# Reading a minibinder interface on an Endozoicomonas protein

The surface covered by the binder spans several strands, a helical stretch and nearby loops of a C-type lysozyme inhibitor domain-containing protein from Endozoicomonas. The sequence shown may be just one domain of that protein. All structures and outcomes here come from computation, not from measurement.

Target: MAEKQSERISTEGSAASNSERKAVTLAYDCEQGFHFIASIESDSNGASAWVFLPGETVKLPVVVSASGAKFSNGKITYWSSKDEALLEYNGKEYKQCKVNRKQSIWEDAKLRGVDFRAVGNEPGWTLEIRNSEQILFVTNYGQDRYTFTAPEPVSNAATGSTEYKASADGNTLLVTLEGKRCDDTMADDESYPTTVTIQFDGRHYMGCGMPLH

Starting minibinder: QYFAKPNRLGSYYFRFGGLILSVYEDDDKNLILNFYDKKDKKHKIKVPQDITFKEIKEIVKEYL

Predicted structure:
């Protein structure tokens, strides 16, 4: 039976077509204020890690290690184990890199091609917009997923807002983005550049978001 | 539509067409589009400072 009728796909659609791509995105905070992002991917040819560094991005093949997962091209080495990592880069070793789980979620969305991400509470919801492709709206603390074809947005100079209107499978969605600072009371002192309002099938949701590019 | 805001790393990255793209400034203040193509060949392309996201996608399409 088709799941939630708000989306144009079955549960197996896009996920099945991408089943060979498995990726884990990890953002790291290291000593001395150093930070980097890694995306560990596997395909039919083996595992590799994308490592995003100041001024460069590299793809590192997997290498043999006694523990964890180690990736190196002979000049740069990334060695991941649990929520920690070692990075050898530019003749330096960063031995105390810790996963930043909150940042990892946002960086993962960016690497999945998301252009705008928003979050909200009571109930918990997330929204991801891939321009000219898809809007994914997840509600009810992650339990309900709705997918829409991303429409051309409409800007309203009088209100300083941008609207996305979409319909799919009997559901309607109106997303309004305002260039107004938005404070998320559920995060530390986190502040977002965008206030987000969603009308979904007559229900109203409010939260914060930011562009990812 | 400038692609001008760095992340915490001083670069921008995103996925398009199955490739991971990054854009950063080099030491001479040139804006560099960097990616590995599907054969894992690295490309570094100097782009205009006012390049748009759409224009980056157009450049990359010839490598898809």
């Amino acid at each position: 039976m088709a799941e939630k009728q708000s989306e144009r796909i079955s549960t197996e659609g896009s996920a099945a077509s991408n089943s060979e791509r498995k990726a884990v995105t990890l953002a790291y905070d290291c000593e001395q204020g150093f930070h980097f992002i890694a995306s560990i991917e596997s395909d039919s040819n083996g595992a590799s890690a994308w490592v995003f560094l100041p001024g460069e991005t590299v793809k590192l093949p997997v290498v043999v290690s006694a523990s964890g997962a180690k990736f190196s091209n002979g000049k740069i080495t990334y060695w991941s184990s649990k929520d920690e990592a070692l990075l050898e880069y530019n003749g330096k070793e960063y031995k105390q890199c810790k996963v930043n789980r909150k940042q990892s979620i946002w960086e993962d969305a960016k690497l999945r091609g998301v252009d705008f991400r928003a979050v909200g509470n009571e109930p918990g919801w997330t929204l991801e917009i891939r321009n000219s492709e898809q809007i994914l709206f997840v509600t009810n603390y992650g339990q309900d997923r709705y997918t829409f074809t991303a429409p051309e947005p409409v800007s309203n100079a009088a209100t300083g807002s941008t609207e996305y209107k979409a319909s799919a499978d009997g559901n309607t969605l109106l997303v309004t983005l305002e260039g107004k600072r938005c404070d998320d009371t559920m995060a530390d002192d986190e502040s977002y550049p965008t206030t987000v309002t969603i009308q979904f099938d007559g229900r109203h949701y409010m939260g914060c978001g930011m562009p990812l590019h | 539509q400038y692609f001008a805001k760095p992340n915490r790393l001083g670069s921008y990255y995103f996925r398009f067409g199955g490739l991971i793209l990054s854009v950063y400034e080099d030491d001479d203040k040139n804006l560099i589009l960097n990616f590995y193509d599907k054969k894992d060949k690295k490309h570094k392309i100097k782009v205009p400072q006012d390049i748009t996201f759409k224009e980056i996608k157009e450049i990359v399409k010839e490598y898809l």

Each round makes substitutions in the parent, the best binder so far, and is compared with it. The first parent is the starting design, which has no reliably predicted position on the target.

## Round 1

Binder loop residues Tyr2, Phe3 and Asp50 have no dependable contacts yet. Are Tyr2 to Phe, Phe3 to Tyr and Asp50 to Asn together predicted to improve the fit?

Result: No, predicted binding is essentially unchanged, and the parent stays. These conservative substitutions leave the binder's placement uncertain.

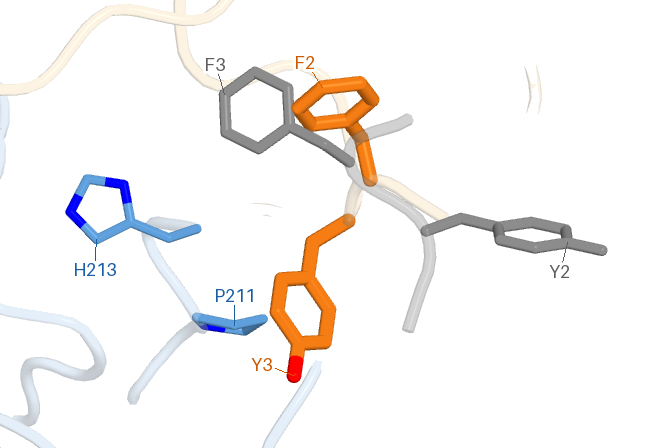
Tyr2 to Phe and Phe3 to Tyr near target Pro211 and His213, with the old binder overlaid on the new pose, old side chains gray, new ones orange and target residues blue. In every panel, a dashed line is a polar contact in that particular model; the text follows the consensus of the predictions, so the two can differ.

## Round 2

Tyr24, in the binder's second strand, also has no established partner. By your best estimate, does Tyr24 to His strengthen, weaken or preserve binding?

Result: It strengthens predicted binding, and His24 is carried forward. The binder now has a credible pose, with His24 resting on target Gly55 and hydrogen bonding to its backbone. The compact, polar ring may help anchor it at this loop.

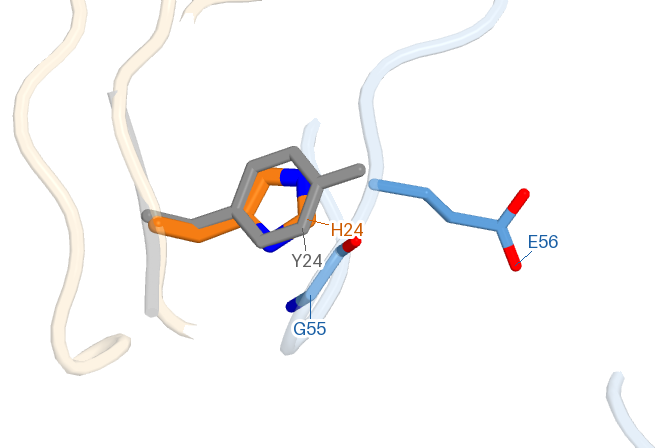
Tyr24 to His beside target Gly55 and Glu56.

## Round 3

Binder loop residue Ala4 touches target Pro211, and first-strand Phe14 grazes target Lys110. Third-strand Tyr36 lies against target Trp50, Val58 and Lys59. What is the predicted outcome of Ala4 to Gly, Phe14 to Val and Tyr36 to Trp?

Result: A reduction, so the parent stays. The pose becomes uncertain again. A looser loop, a smaller residue at 14 or a bulkier one at 36 could each be responsible.

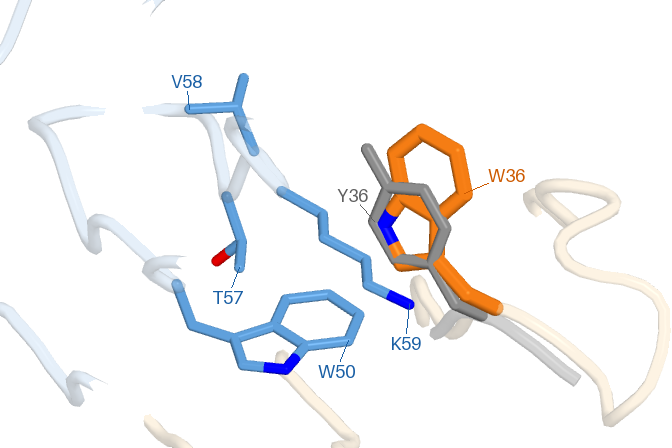
Tyr36 to Trp with target Trp50, Thr57, Val58 and Lys59.

## Round 4

Tyr13, in the binder's first strand, contacts target Ile37, Phe52, Lys110 and Leu111 and hydrogen bonds to Glu107. Does Tyr13 to Pro improve the modelled fit?

Result: Yes, predicted binding improves greatly, and Pro13 joins the parent. Proline keeps the hydrophobic partners Ile37, Phe52 and Leu111, and the binder shifts. Binder Tyr2 reaches target Pro211, Asn7 hydrogen bonds to target Glu107, and Leu9 meets target Gln103, although binder Ser22 loses its hydrogen bond to target Thr57. The small, rigid ring probably lets the surrounding residues settle closer.

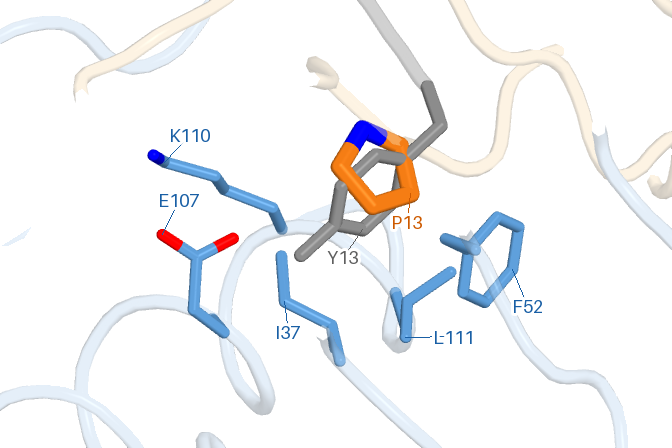
Tyr13 to Pro among target Ile37, Phe52, Glu107, Lys110 and Leu111.

## Round 5

Binder Tyr2 rests on target Pro211. First-strand Tyr12 contacts target Lys110 and hydrogen bonds to the Leu212 backbone, while helix residue Lys57 brushes target Asp115 and His213. Would you expect Tyr2 to Phe, Tyr12 to Lys and Lys57 to Arg to strengthen, weaken or preserve binding?

Result: They sharply weaken predicted binding and are dropped. None of the new residues holds a stable contact, and hydrogen bonds from binder Asn7 to target Glu107 and from binder His24 to target Glu56 disappear. Placing lysine near target Lys110 may cause repulsion, but that substitution is not tested alone.

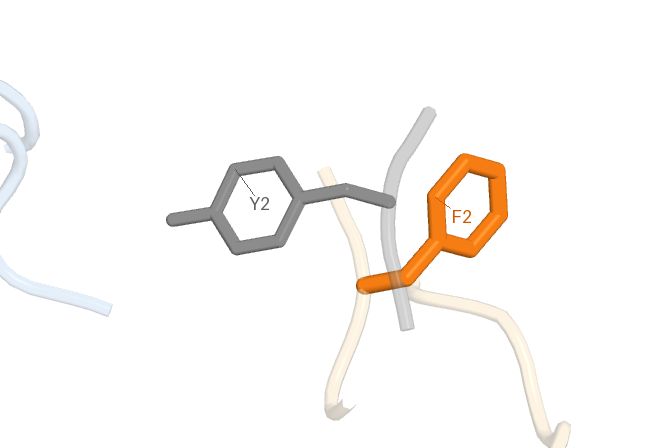
Tyr2 to Phe, with the old binder overlaid on the new pose and no target residue near enough to draw.

## Round 6

Ser22, in the binder's second strand, sits against target Phe52. What is the computed binding outcome of Ser22 to Ala?

Result: A reduction, and serine stays. Alanine still touches Phe52, but binder His24 loses its hydrogen bond to the target's Glu56 backbone. The serine hydroxyl may help position this strand.

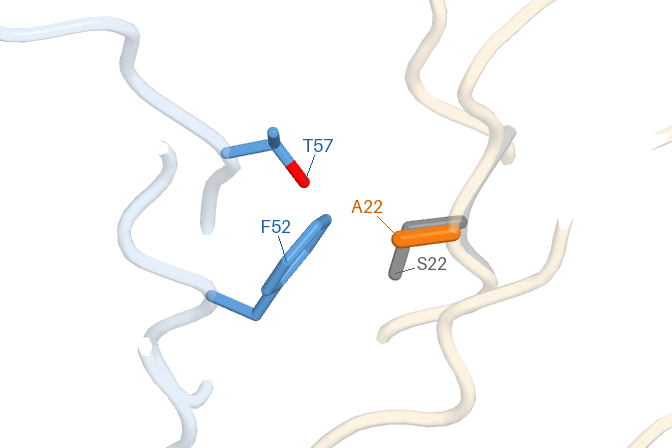
Ser22 to Ala near target Phe52 and Thr57.

## Round 7

Binder Ser11, in the first strand, skims target Ile37, Phe52 and Leu53. His24 lies along target Gly55 to Thr57, hydrogen bonding to Thr57 and the backbones of Leu53 and Glu56. Tyr36 touches target Trp50. Are Ser11 to Val, His24 to Tyr and Tyr36 to Glu predicted to improve complementarity?

Result: No, predicted binding worsens, and the parent stays. Val11 presses on target Phe52 and Leu53, Glu36 still meets Trp50, and Tyr24 covers Gly55 and Glu56 without histidine's hydrogen bonds. Binder Ser22 regains its bond to target Thr57, but salt bridges from binder Arg15 to target Glu41 and from binder Asp40 to target Lys59 go. The polar losses may outweigh the gains.

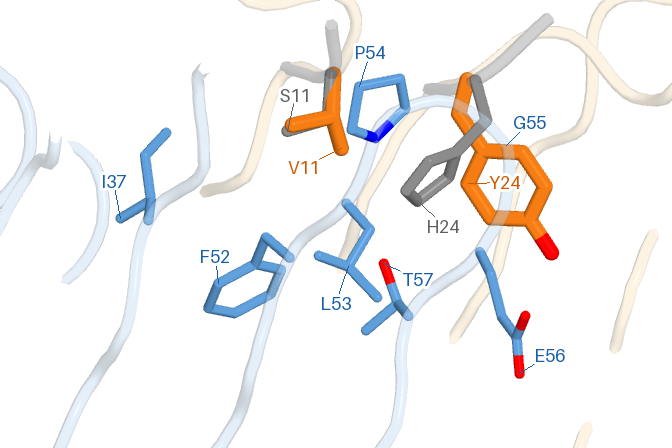
His24 to Tyr and Ser11 to Val with target Ile37 and Phe52 through Thr57.

## Round 8

Binder Phe14 lies against target Lys110 and His213. His24 bonds to the target's Leu53 to Thr57 segment, and neighboring Glu25 grazes target Pro54 and Gly55. By your estimate, do Phe14 to Arg, His24 to Phe and Glu25 to Leu strengthen, weaken or preserve binding?

Result: They greatly weaken predicted binding and are discarded. Arg14 forms a salt bridge with target Asp115 and a hydrogen bond to the Val114 backbone. However, Phe24 keeps only Gly55, and Leu25 has no lasting partner. The binder moves, pulling Leu9 off target Gln103 and Glu107 and Ser22 off target Phe52. The new bonds apparently cannot repay these losses.

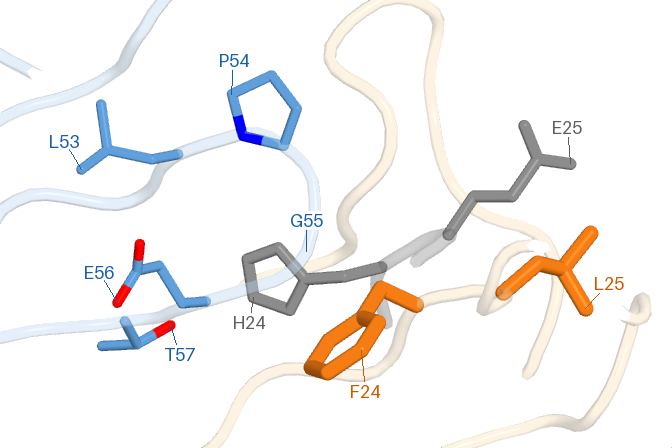
His24 to Phe and Glu25 to Leu beside target Leu53 through Thr57.

## Round 9

In a binder loop, Asn7 hydrogen bonds to target Glu107, and Leu9 nestles among target His35, Ile37, Gln103 and Glu107. Helix residue Phe53 touches target His213. What is the predicted outcome of Asn7 to Lys, Leu9 to Ile and Phe53 to Ser?

Result: A large reduction, so the parent stays. Ser53 hydrogen bonds to the target's His213 backbone, but Lys7 and Ile9 make no consistent contact. The pose shifts, and binder Tyr2 and Tyr12 lose their hold too. The loop may need particular side-chain shapes, though Ser53 could share the blame.

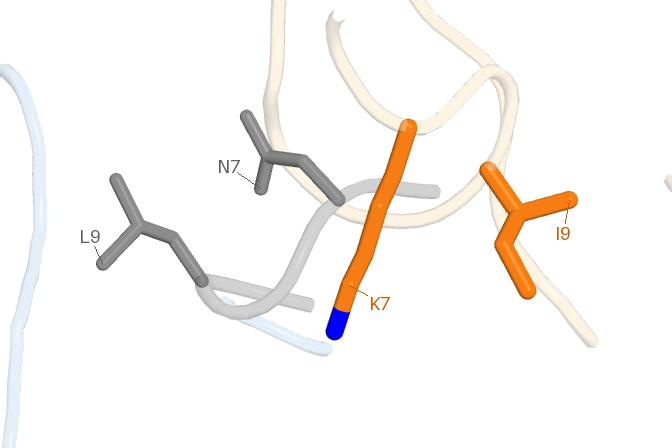
Leu9 to Ile and Asn7 to Lys, with the old binder overlaid on the new pose and no target residue within drawing range.

## Round 10

Binder Tyr36 rests on target Trp50. Does Tyr36 to Glu, on its own, improve the modelled fit?

Result: No, predicted binding worsens, and Tyr36 stays. Glutamate still reaches Trp50, but binder Asp40 loses its salt bridge to target Lys59, and binder Lys42 its hydrogen bond to the target's Thr57 backbone. An added negative charge may unsettle these nearby interactions.

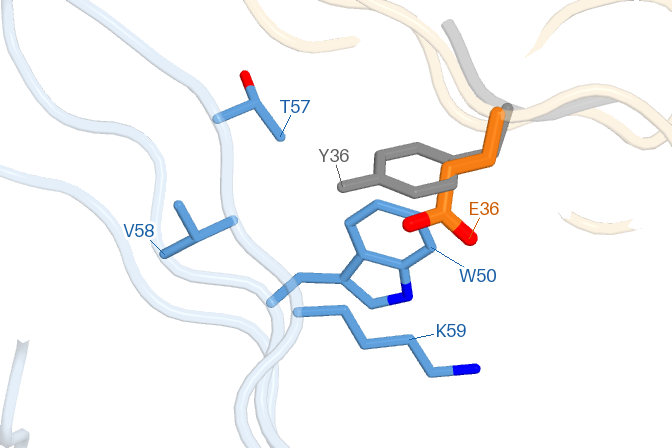
Tyr36 to Glu with target Trp50, Thr57, Val58 and Lys59.

## Round 11

From the binder's helix, Phe53 contacts the target's terminal His213. Would you expect Phe53 to Tyr to strengthen, weaken or preserve binding?

Result: It weakens predicted binding by a wide margin and is dropped. Tyrosine touches the same histidine, so the contacts do not explain why an added hydroxyl costs so much.

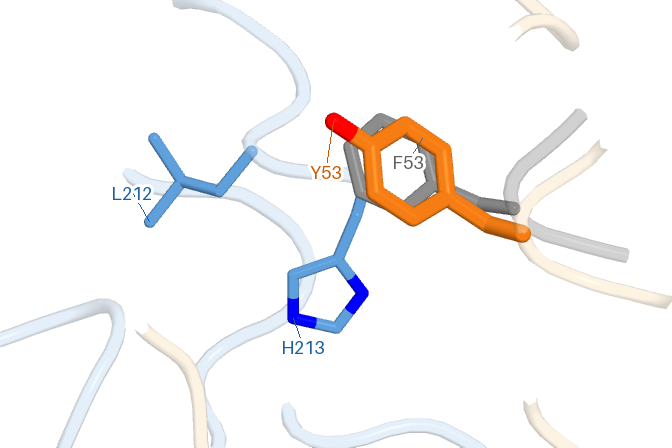
Phe53 to Tyr near target Leu212 and His213.

## Round 12

Binder loop residue Arg8 forms a salt bridge with target Asp29. What is the computed outcome of Arg8 to Lys?

Result: A reduction, and arginine stays. Lysine only brushes target His35. Binder His24 also loses its bond to target Glu56, and binder Asp40 its bridge to target Lys59. Charge alone seems insufficient, perhaps because Asp29 needs arginine's longer reach and forked tip.

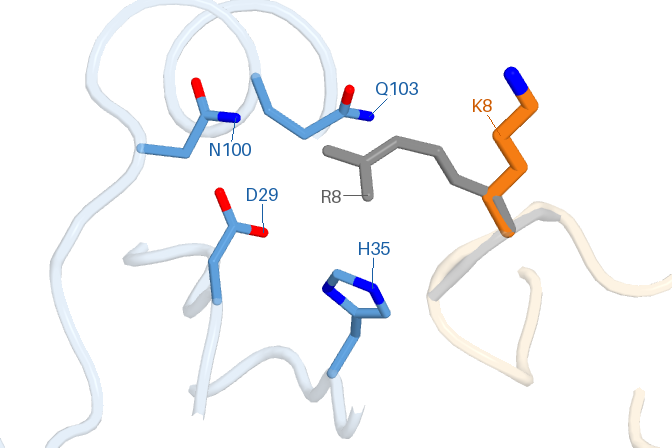
Arg8 to Lys with target Asp29, His35, Asn100 and Gln103.

## Round 13

Binder loop residue Gly10 skims target Leu53 and Pro54, His24 bonds to target Leu53, Glu56 and Thr57, and fourth-strand Asp40 pairs with target Lys59. Are Gly10 to Asn, His24 to Phe and Asp40 to Ala predicted to improve the fit?

Result: No, predicted binding worsens, and the parent stays. The Asn10 backbone hydrogen bonds to target Lys110, Phe24 covers Gly55 and Glu56 without hydrogen bonding, and Ala40 gives up the salt bridge. In a shifted pose, binder Phe14 gains target Gly113 and Val114, while binder Tyr2, Asn7 and Leu9 lose target Pro211, Glu107 and His35, respectively. The displacement may matter, but cannot be pinned on one substitution.

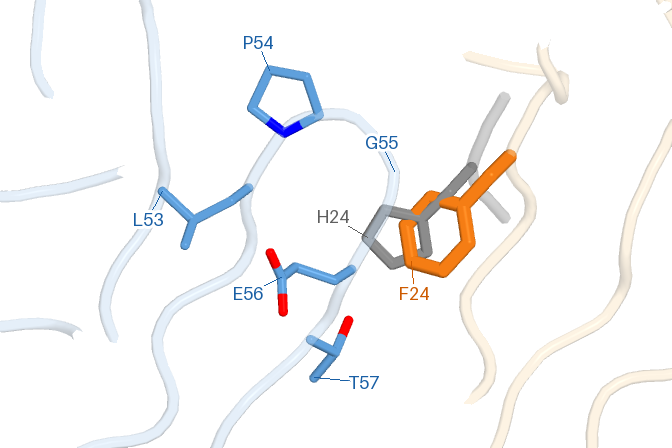
His24 to Phe beside target Leu53 through Thr57.

## Round 14

Binder His24 bonds to target Leu53, Glu56 and Thr57. In the third strand, Asn34 grazes target Glu56 and Thr57, and Tyr36 touches target Trp50. By your estimate, do His24 to Tyr, Asn34 to Phe and Tyr36 to Glu strengthen, weaken or preserve binding?

Result: They strengthen predicted binding, and all three are carried forward. Phe34 lies against target Trp50 and Thr57, Tyr24 covers Gly55 and Glu56, and Glu36 keeps Trp50. Binder Ser22 hydrogen bonds to target Thr57, while binder Asp40 and Lys42 lose their bonds as in round 10.

Glu36 alone is unfavorable, as is Tyr24 with Glu36 and Val11. Aromatic packing by Phe34 is therefore a plausible source of the gain, although it is never tested separately.

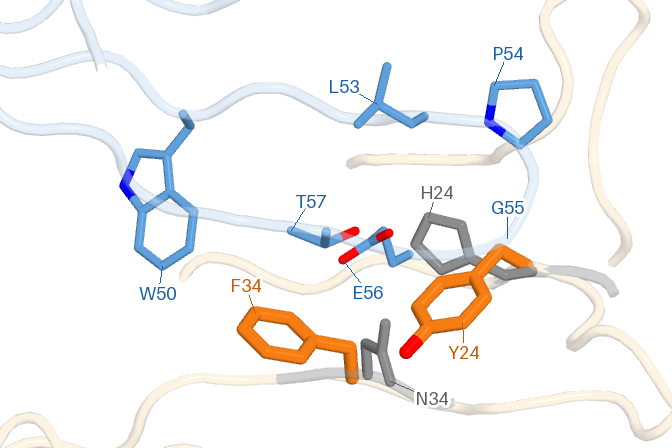
His24 to Tyr and Asn34 to Phe with target Trp50 and Leu53 through Thr57.

## Round 15

Binder Phe14 contacts target Lys110 and His213. What is the predicted outcome of Phe14 to Tyr?

Result: A reduction, so Phe14 stays. Tyrosine adds hydrogen bonds to target Asp115 and the backbones of Gly113 and Val114. The binder shifts and gains contacts through Ser11, Tyr24 and Glu25, but Tyr2, Asn7 and Arg8 part from target Pro211, Glu107 and Asp29. As with Arg14, new polar partners may draw the binder away from a better position.

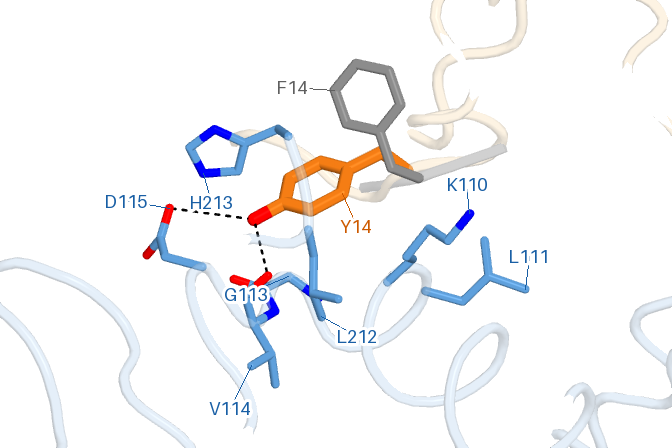
Phe14 to Tyr among target Lys110, Gly113, Val114, Asp115 and His213.

## Round 16

Binder Arg15, in the first strand, makes a backbone-to-backbone hydrogen bond with target Lys110. It also touches target Leu111, bonds to its backbone and lies near the like-charged target Arg21. Does Arg15 to Leu improve the modelled fit?

Result: No, predicted binding is about the same, and the parent stays. Leucine keeps the Lys110 bond and lies against target Leu111, Arg112 and Gly113. Added packing and relief of repulsion may offset the lost hydrogen bond to Leu111.

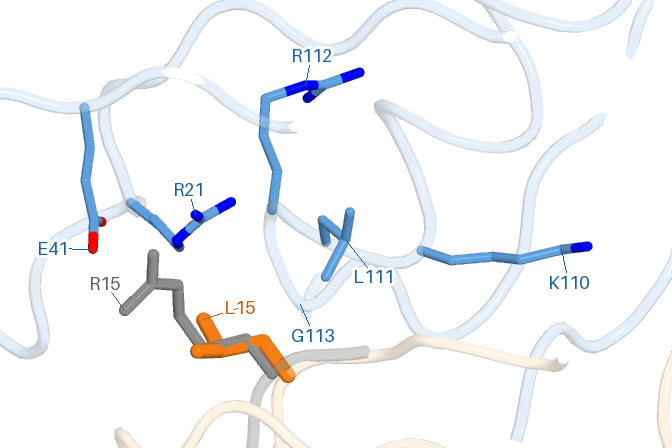
Arg15 to Leu near target Arg21 and Lys110 through Gly113.

## Round 17

Binder Ser11 skims target Ile37, Phe52 and Leu53, second-strand Ile20 rests on target Trp50 and Phe52, and Phe53 touches target His213. Would you expect Ser11 to Val, Ile20 to Pro and Phe53 to Tyr to strengthen, weaken or preserve binding?

Result: They severely weaken predicted binding and are dropped. No reliable pose remains. Tyr53 is already costly alone in round 11, and Pro20 may also disrupt its strand by removing a backbone hydrogen bond donor.

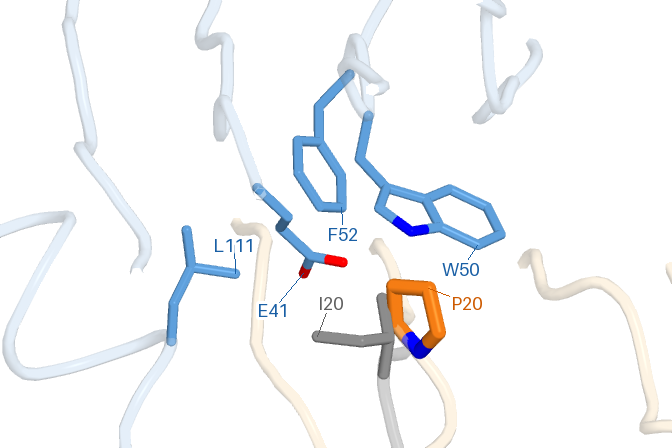
Ile20 to Pro with target Glu41, Trp50, Phe52 and Leu111.

## The best design

The design from round 14 is best overall, with a confidently modelled interface and far better predicted binding than the start. It carries Tyr13 to Pro, Asn34 to Phe and Tyr36 to Glu, with position 24 back at tyrosine.

Final minibinder: QYFAKPNRLGSYPFRFGGLILSVYEDDDKNLILFFEDKKDKKHKIKVPQDITFKEIKEIVKEYL

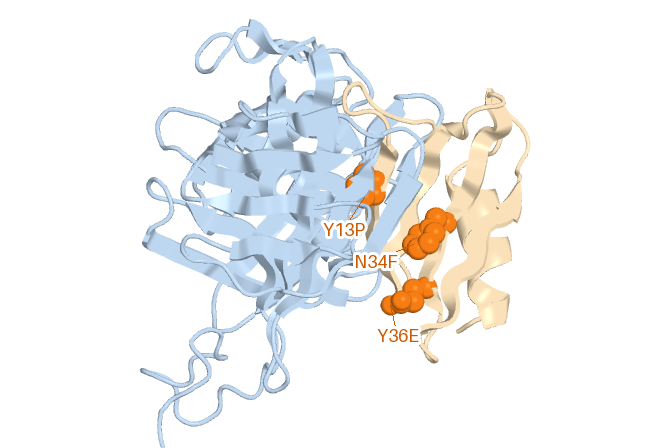
The final complex, with the target pale blue, the binder pale orange and side chains that differ from the start as orange spheres.

## What this target wants

The predictions favor hydrophobic cover for target Ile37, Trp50, Phe52 and Leu111. The binder supplies it through compact Pro13, aliphatic Leu9 and Ile20, and aromatic Phe34. Near the target's C terminus, they favor plain phenylalanine at binder positions 14 and 53 against His213, with binder Tyr2 and Tyr12 meeting target Pro211 and Leu212.

Polar links complete the modelled interface, joining binder Asn7 to target Glu107, Arg8 to Asp29, Ser22 to Thr57 and Lys57 to Asp115. Binder position 15 bonds to target Lys110 through its backbone and accepts arginine or leucine. The preferred residues at binder positions 24 and 36 appear to depend on their neighbors.

The predictions disfavor tyrosine at binder position 14 or 53, lysine at 8, alanine at 22 and glutamate at 36 on its own. They also caution against new hydrogen bonds or salt bridges that come at the cost of the contacts made by the binder's N-terminal loop.